# Substitutions in a minibinder against an Apea-like HEPN domain

The surface this binder covers is mostly helical, with leucine, proline and aromatic side chains lying among many acidic ones. It belongs to an Apea-like HEPN domain-containing protein from Gammaproteobacteria.

Target sequence: MTASEWLDRSLNHEDPMDSFSSCWIGFNNLYNNYPSNSERSSIRNFVDANVTEGDAEEIINLHDTEIAYFMSQAVINLRNSERDTQIDINAYNESDSFIAKLKSILMIAYQVRCNLVHGGKSPSRERDVELCRYSWPFVAELVDRYA

The binder has 88 residues and meets the target mainly through helix 4, with a smaller patch around helix 1.

Starting binder: MSPSQAVLYLVLDILSEPIDPEEREKKVQQYLKEIQELIDSTDSEEAKALLRKAKELAKEAAKAKDEEEKAKIKHEIFAVRQKLRALQ

The predicted pose of the binder on its target:
């Protein structure tokens, strides 16, 4: 399935976790063209290769509610509870570049995606659902723009 | 920019945090006019119907008050965008 087809599939799910998961597969299709030692690095390489500073500014401005949600509370790494996305929040707030800000947001969204595999360990299913609901529109726009 | 991309971004911009109620109202009226111009310039009745749906979503976006309602409208405008893309 193409990235655009995964985006279409995500639109047919009522469960925000399923919608986000399908949409992320579409986004994964895009950044898989930029292989690296880690998925995090592949995502950053995708952004460097495809996203202009102006694009990044527009994307960020269109999703201010979702970004505010991400920046309001760190997402715990369910695989390693000593880590969380506070480093990404700090990088977002300290950066002067919209491309760097976009990368920081995507590192948070990636952590949300990683945590879905470990959902049984989650302290709050309600929080996980909200994180997926807020992540979907941001990821959906990336797939829509760059597919 | 294609008509389907345009209506997506107009609705997303309406849903973003407003700064000033008077500026928001002007923006919404301008965007409704732009969507209507796209409707008027489109030959396909199927595409016109989808653009009319986008116009209704823009009106709903202007009135949306909570995040759940906004998220639903985002989901619907992406669906309209994808259907319009498939016609092109």
């Amino acid at each position: 399935m193409t990235a655009s087809e995964w985006l279409d599939r995500s639109l047919n799910h009522e469960d925000p976790m399923d919608s986000f998961s399908s949409c992320w597969i579409g986004f994964n299709n895009l950044y898989n063209n930029y292989p690296s030692n880690s998925e995090r690095s592949s995502i950053r390489n995708f952004v460097d290769a495809n996203v202009t500073e102006g694009d990044a500014e527009e994307i960020i401005n269109l999703h201010d509610t979702e970004i505010a949600y991400f920046m309001s509370q760190a997402v715990i790494n369910l695989r390693n509870s000593e880590r969380d996305t506070q480093i990404d929040i700090n990088a977002y707030n300290e950066s002067d570049s919209f491309i760097a800000k976009l990368k920081s947001i995507l590192m948070i969204a990636y952590q949300v995606r990683c945590n879905l595999v470990h959902g049984g360990k989650s302290p709050s299913r309600e929080r996980d659902v909200e994180l997926c609901r807020y992540s979907w529109p941001f990821v959906a726009e990336l797939v829509d723009r760059y597919a | 920019m294609s008509p389907s991309q345009a209506v997506l971004y107009l609705v997303l911009d309406i849903l973003s945090e407003p700064i000033d109620p008077e500026e928001r109202e002007k923006k919404v009226q301008q965007y409704l006019k732009e969507i209507q111009e796209l409707i008027d310039s489109t030959d396909s009745e199927e595409a016109k119907a989808l653009l009319r749906k986008a116009k209704e979503l823009a009106k709903e976006a202007a009135k949306a008050k909570d995040e759940e309602e906004k998220a639903k409208i985002k989901h619907e405008i992406f669906a309209v965008r994808q259907k319009l893309r498939a016609l092109q």

All structures and binding effects here come from computation, not measurement. Each mutant is built on and compared with the reference, meaning the best design so far, initially the starting binder.

## F78I

Phe78, in binder helix 4, lies against the target's Trp136, Ala140, Glu141 and Asp144. Replacing it with isoleucine is expected to hurt. The mutant has no reliable modelled placement, but a shorter, branched side chain plausibly covers less of this patch than a flat ring.

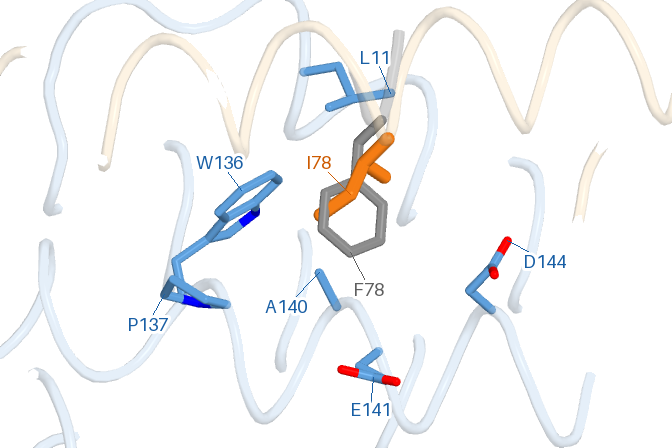
F78I near Trp136, Ala140 and Asp144 of the target, with the old side chain gray, the new one orange and target residues blue. The close-ups each come from a single predicted structure, whose polar contacts are dashed; the text counts only contacts that most of the models share.

## R85N

Near the end of helix 4, the binder's Arg85 hydrogen-bonds to target Ser4 and holds target Asp144 through a salt bridge and a backbone hydrogen bond. Asparagine underperforms in silico. Its contacts are uncertain, though it probably lacks the reach, as well as the charge, to take over.

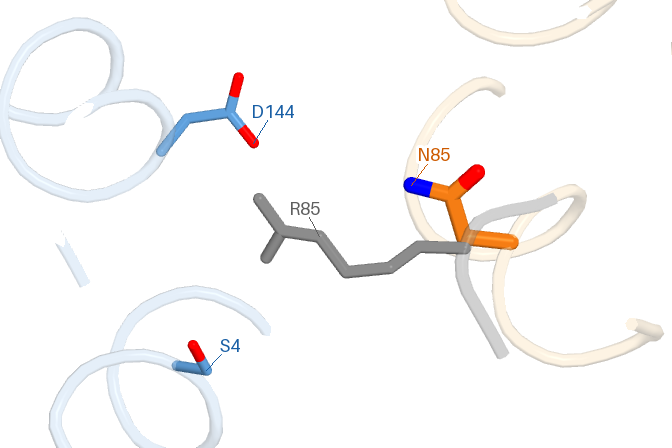
R85N beside target Ser4 and Asp144.

## F78P and Q82W

This mutant replaces both the binder's Phe78, on the target's Trp136 patch, and Gln82, which rests one turn along against target Leu7, Asp8 and Leu11. The pair is a predicted loss and yields no trustworthy complex. Proline removes the aromatic ring and tends to disrupt helices, but the bulky tryptophan could also be responsible.

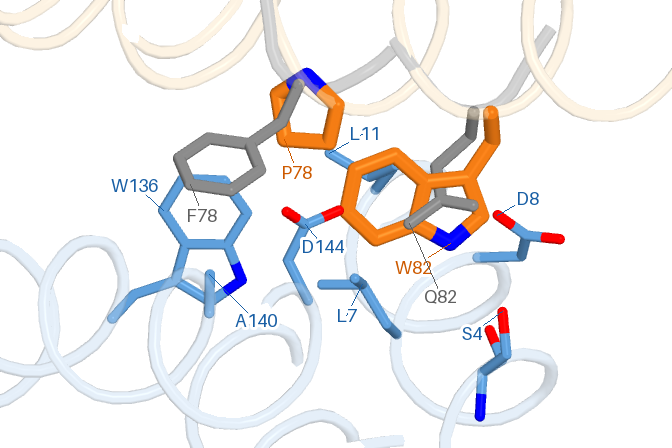
F78P and Q82W laid onto the earlier design's pose, near target Leu7, Asp8, Leu11 and Trp136.

## A71I

Ala71 in binder helix 4 touches only Arg133 of the target. Isoleucine gives a large predicted gain, and this mutant becomes the reference.

Ile71 keeps that contact and adds target Glu66, Tyr134 and Pro137, suggesting that it fills space a methyl group leaves empty. Elsewhere, binder Tyr9 and Lys74 gain contacts around target Leu62, while binder His75 loses its packing against target Leu11.

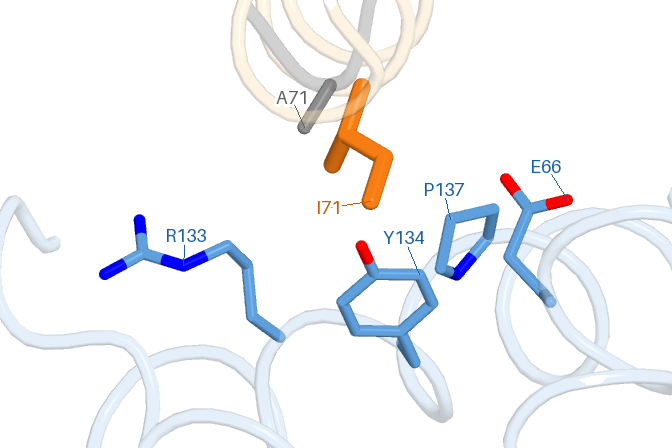
A71I among target Glu66, Arg133, Tyr134 and Pro137.

## K74N and F78R

The binder's Lys74, also in helix 4, forms a salt bridge with target Glu66, hydrogen-bonds to His63 and the Leu62 backbone, and touches Pro137. Binder Phe78 now reaches target Leu11 as well as the Trp136 patch. With asparagine and arginine in their places, the mutant is a far poorer predicted binder. It cannot be placed with confidence. Losing a charge pair and aromatic packing together is a likely cause, though their shares are unknown.

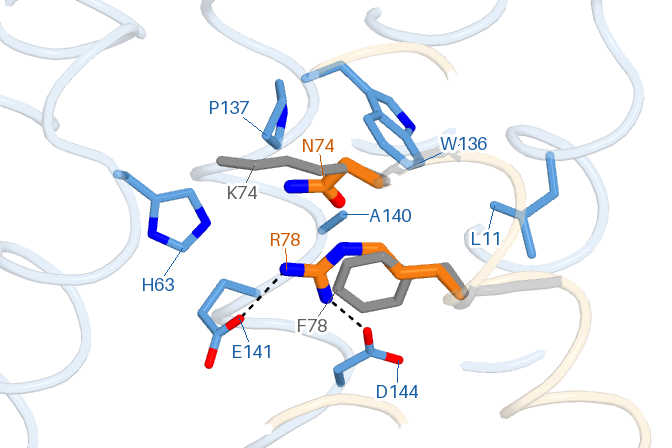
K74N and F78R with target His63, Trp136, Pro137 and Asp144.

## Q82H

In the reference, binder Gln82 touches and hydrogen-bonds to target Asp8. Histidine is expected to hurt. Its ring nevertheless contacts target Leu7, Asp8 and Leu11 and hydrogen-bonds to Asp8 and Asp144. Binder Phe78 loses target Leu11, but the contacts offer no clear explanation.

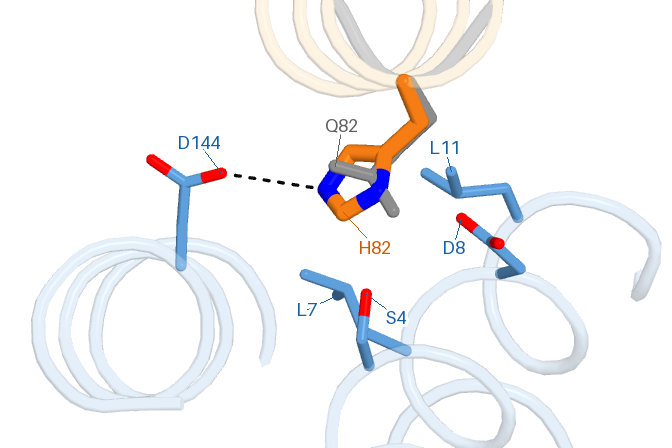
Q82H among target Leu7, Asp8, Leu11 and Asp144.

## R81H

Arg81 on binder helix 4 makes a salt bridge with target Asp144. Substituting histidine brings a large predicted loss. His81 still touches and hydrogen-bonds to that aspartate, but histidine is mostly neutral, so the missing positive charge is the likely cost.

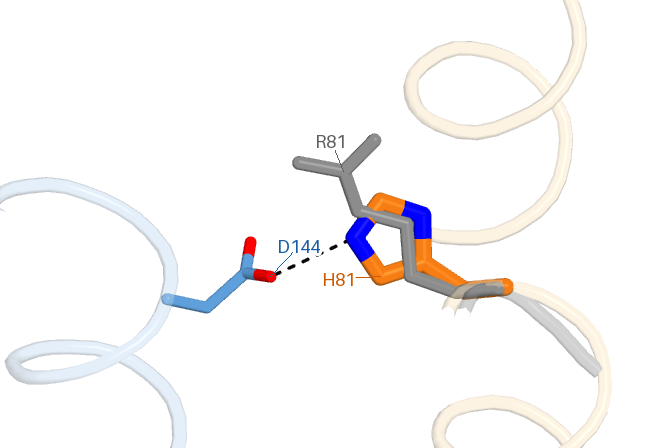
R81H next to target Asp144.

## E17Y

Glu17 sits in a binder loop, close to the like charge of target Asp64. Tyrosine leaves predicted binding essentially unchanged and is not kept. Tyr17 finds no lasting partner, and binder Gln82 lets go of target Asp8. Any relief of repulsion appears to be small or offset.

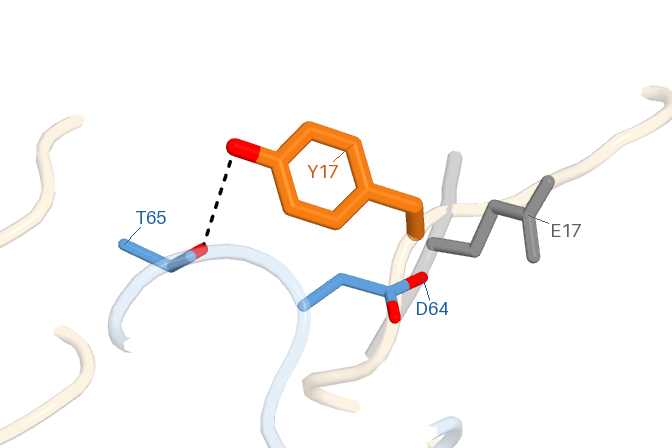
E17Y near target Asp64 and Thr65.

## D13S and Q82R

Asp13 in binder helix 1 only grazes target Leu62, while binder Gln82 hydrogen-bonds to target Asp8. With serine and arginine at these positions, the mutant outperforms the reference in silico, and both substitutions carry forward.

Ser13 remains peripheral. Arg82 forms salt bridges with target Asp8 and Asp144, hydrogen-bonds to Ser4 and leans on Leu7, although binder Arg85 gives up its own bridge to Asp144. Arginine looks like the main contributor, but this pair alone cannot establish that.

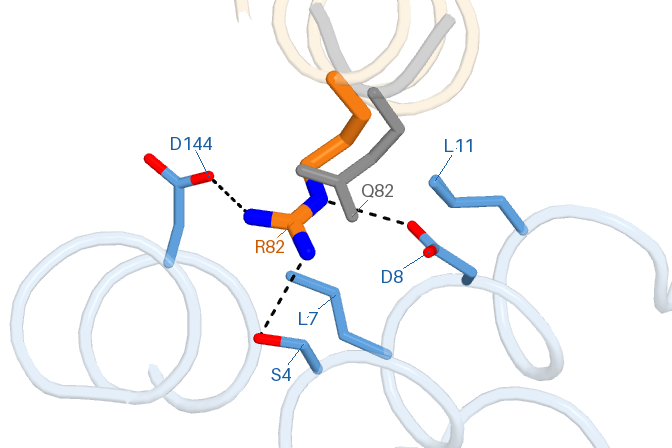
Q82R with target Ser4, Leu7, Asp8 and Asp144.

## R82Y

The binder's Arg82, spanning target Asp8 and Asp144, is changed to tyrosine. The result is a predicted loss. Tyr82 merely rests against Asp8, and a neutral ring presumably cannot replace a cation between two carboxylates.

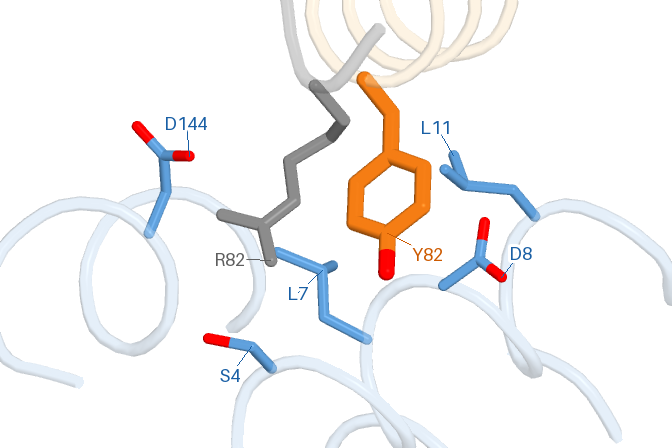
R82Y with target Leu7, Asp8 and Asp144.

## I71Y

Binder Ile71 currently contacts target Arg133, Tyr134 and Pro137. Tyrosine is expected to help, and it replaces isoleucine in the reference.

The ring keeps target Arg133 and trades the other partners for Pro16 and Trp136, both good surfaces for aromatic packing. Binder His75 also gains hydrogen bonds to target Ser19 and the Ser10 backbone, and binder Ala79 meets target Leu11. Part of the benefit may therefore come from helix 4 seating better.

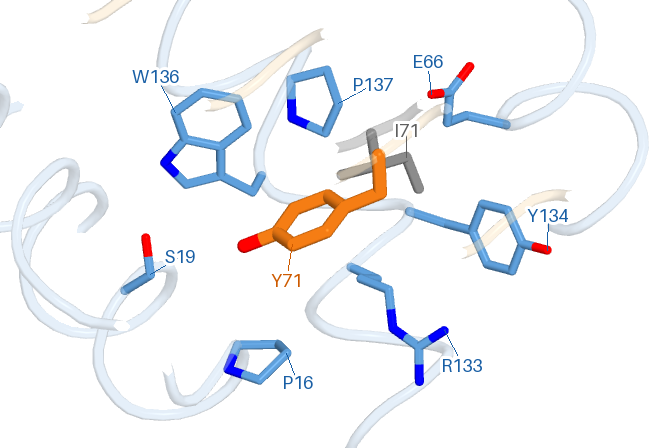
I71Y among target Pro16, Arg133, Tyr134, Trp136 and Pro137.

## R82Q

This substitution restores the starting glutamine where binder Arg82 pairs with target Asp8 and Asp144 and contacts Ser4, Leu7 and Leu11. It underperforms in silico. Gln82 hydrogen-bonds to Asp8 and touches Leu11, but the salt bridges disappear and binder helix 1 loses some packing. Because binder Ser13 stays, this comparison isolates the arginine's value, which probably lies in its charge and reach.

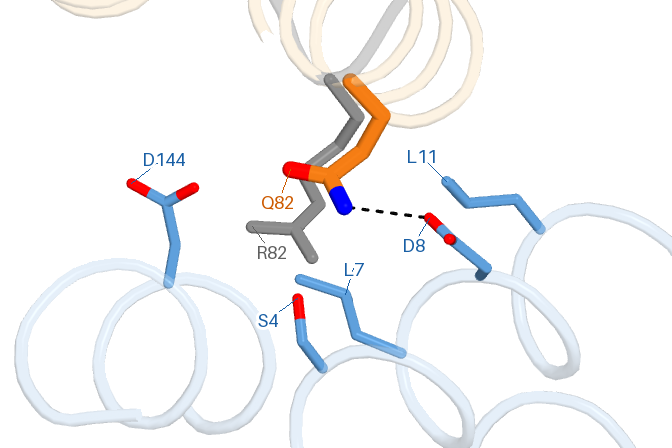
R82Q near target Ser4, Asp8, Leu11 and Asp144.

## Y71L and F78I

Two binder rings become aliphatic: Tyr71, against target Pro16, Arg133 and Trp136, and Phe78, across target Trp136, Ala140, Glu141 and Asp144. The predicted loss is large.

Leu71 shifts to target Glu66, Arg133 and Tyr134, while Ile78 retains only Trp136. The shrunken patch fits the earlier result for F78I alone, but leucine's share is not isolated.

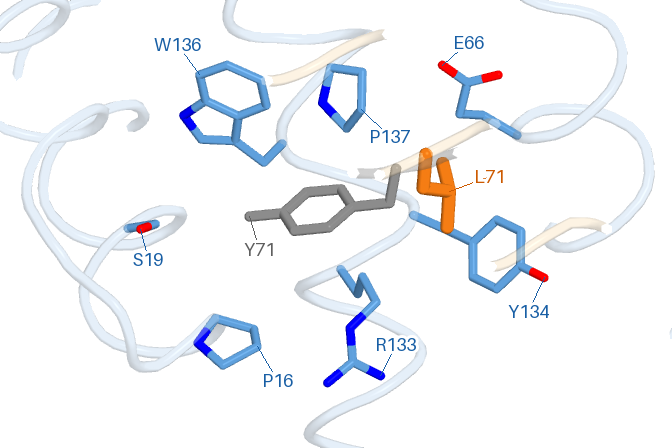
Y71L with target Pro16, Glu66, Arg133, Tyr134 and Trp136.

## F78D and R82K

Aspartate replaces binder Phe78 on the target's Trp136 patch, and lysine replaces binder Arg82 between target Asp8 and Asp144. This mutant is a much poorer predicted binder, with no dependable bound arrangement. Asp78 would put negative charge near target Glu141 and Asp144 while removing the ring. That makes it the likelier culprit, though lysine is not tested alone.

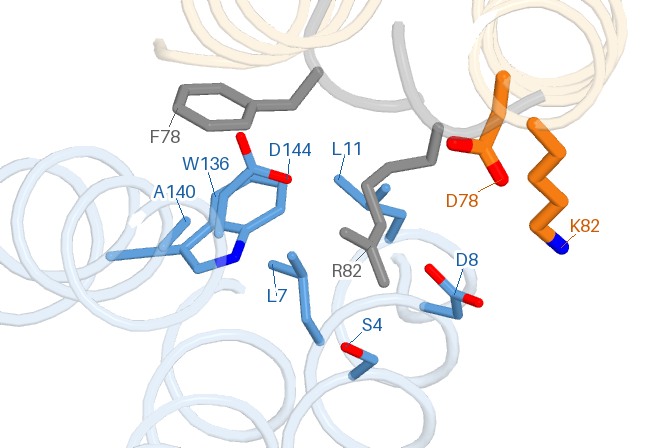
F78D and R82K near target Asp8, Trp136, Ala140 and Asp144.

## Y9M and S16E

On binder helix 1, Tyr9 lies against target Glu58 and Leu62, and Ser16 just brushes target Asn61, Leu62 and Asp64. Changing them to methionine and glutamate is expected to hurt considerably.

Met9 keeps the same partners. Glu16 gains packing and hydrogen-bonds to target Thr65, but sits close to the acidic Asp64 and Glu66. Repulsion may outweigh the new bonds, although a cost from methionine cannot be excluded.

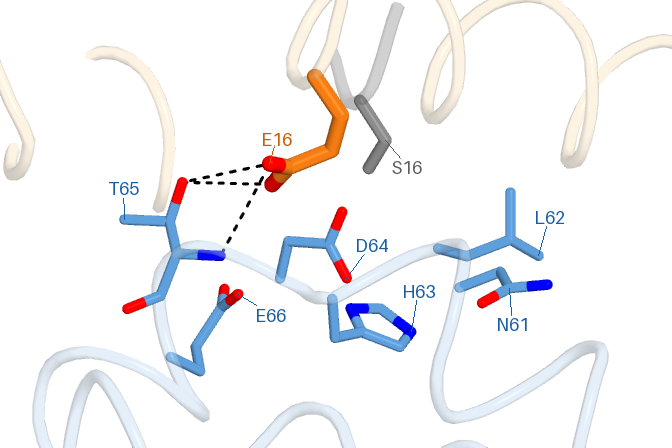
S16E beside target Leu62, Asp64, Thr65 and Glu66.

## H75F

His75 in binder helix 4 sits against target Leu11 and Trp136 and hydrogen-bonds to Ser19 and the Ser10 backbone. Phenylalanine performs about equally in silico, so histidine stays. Phe75 preserves the packing without the hydrogen bonds, suggesting that the ring matters most or that extra hydrophobicity compensates.

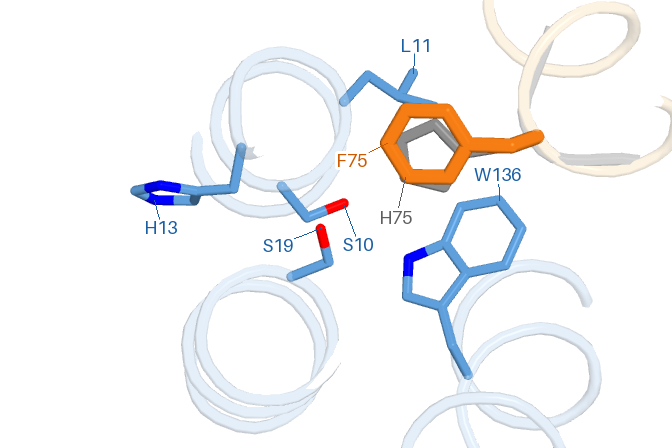
H75F among target Ser10, Leu11, Ser19 and Trp136.

## K74F

Binder Lys74 ties together target Glu66, His63 and the Leu62 backbone through polar bonds. With phenylalanine there, the mutant underperforms by a wide margin in silico. The ring contacts target His63, Trp136 and Pro137 but supplies none of those bonds, and binder Tyr71 loses Trp136. This site seems to need a charged hydrogen-bond donor more than added packing.

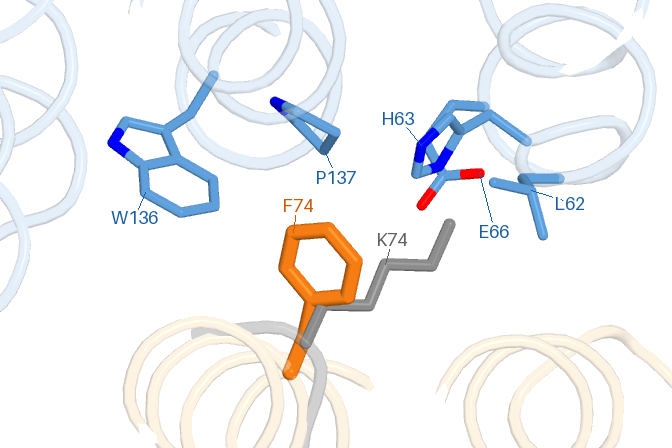
K74F with target Leu62, His63, Glu66, Trp136 and Pro137.

## S16H

Binder Ser16, in only glancing contact with target Asn61, Leu62 and Asp64, is now changed alone. Histidine gives a predicted loss. It reaches target Thr65, but binder Tyr9 loses target Glu58 and binder Leu12 loses target His63, among other shifts. The larger side chain may nudge helix 1 out of position.

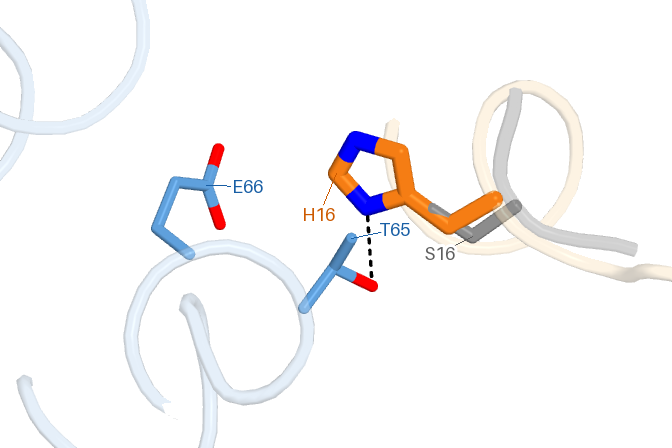
S16H near target Thr65 and Glu66, with the old binder laid onto the new pose.

## The final design: D13S, A71Y and Q82R

The best design overall is the reference established by I71Y, a far better predicted binder than the start, with a confidently modelled interface.

Final binder: MSPSQAVLYLVLSILSEPIDPEEREKKVQQYLKEIQELIDSTDSEEAKALLRKAKELAKEAAKAKDEEEKYKIKHEIFAVRRKLRALQ

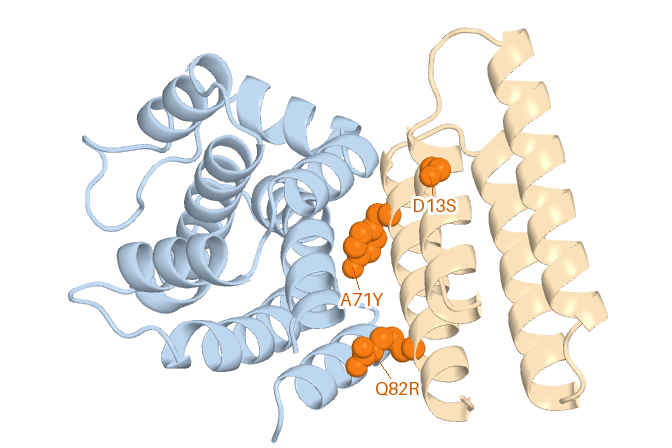
The whole final complex, with the target pale blue, the binder pale orange and side chains that differ from the start as orange spheres.

## What this target wants from a binder

The predictions favor a helix that lays rings around the target's Trp136 and offers positive charges to the nearby acids. Binder position 71 rewards size, with tyrosine ahead of isoleucine and isoleucine well ahead of alanine. Position 78 does best with phenylalanine among the residues tried, while 75 accepts histidine or phenylalanine.

For the polar contacts, the predictions favor long, positively charged binder side chains: Lys74 facing target Glu66, Arg81 facing target Asp144, and Arg82 between target Asp8 and Asp144. Arginine also beats asparagine at 85, though that comparison comes only from the starting design. On helix 1, binder Tyr9 and Leu12 add packing around target Leu62, and position 16 seems best kept small.

The changes to avoid are removing the ring at 78, neutralizing those cations and, probably, placing acids near the target's own carboxylates. Extra contacts alone are a poor guide: His82 and Glu16 both touch more of the target than the residues they replace, yet both belong to poorer predicted binders.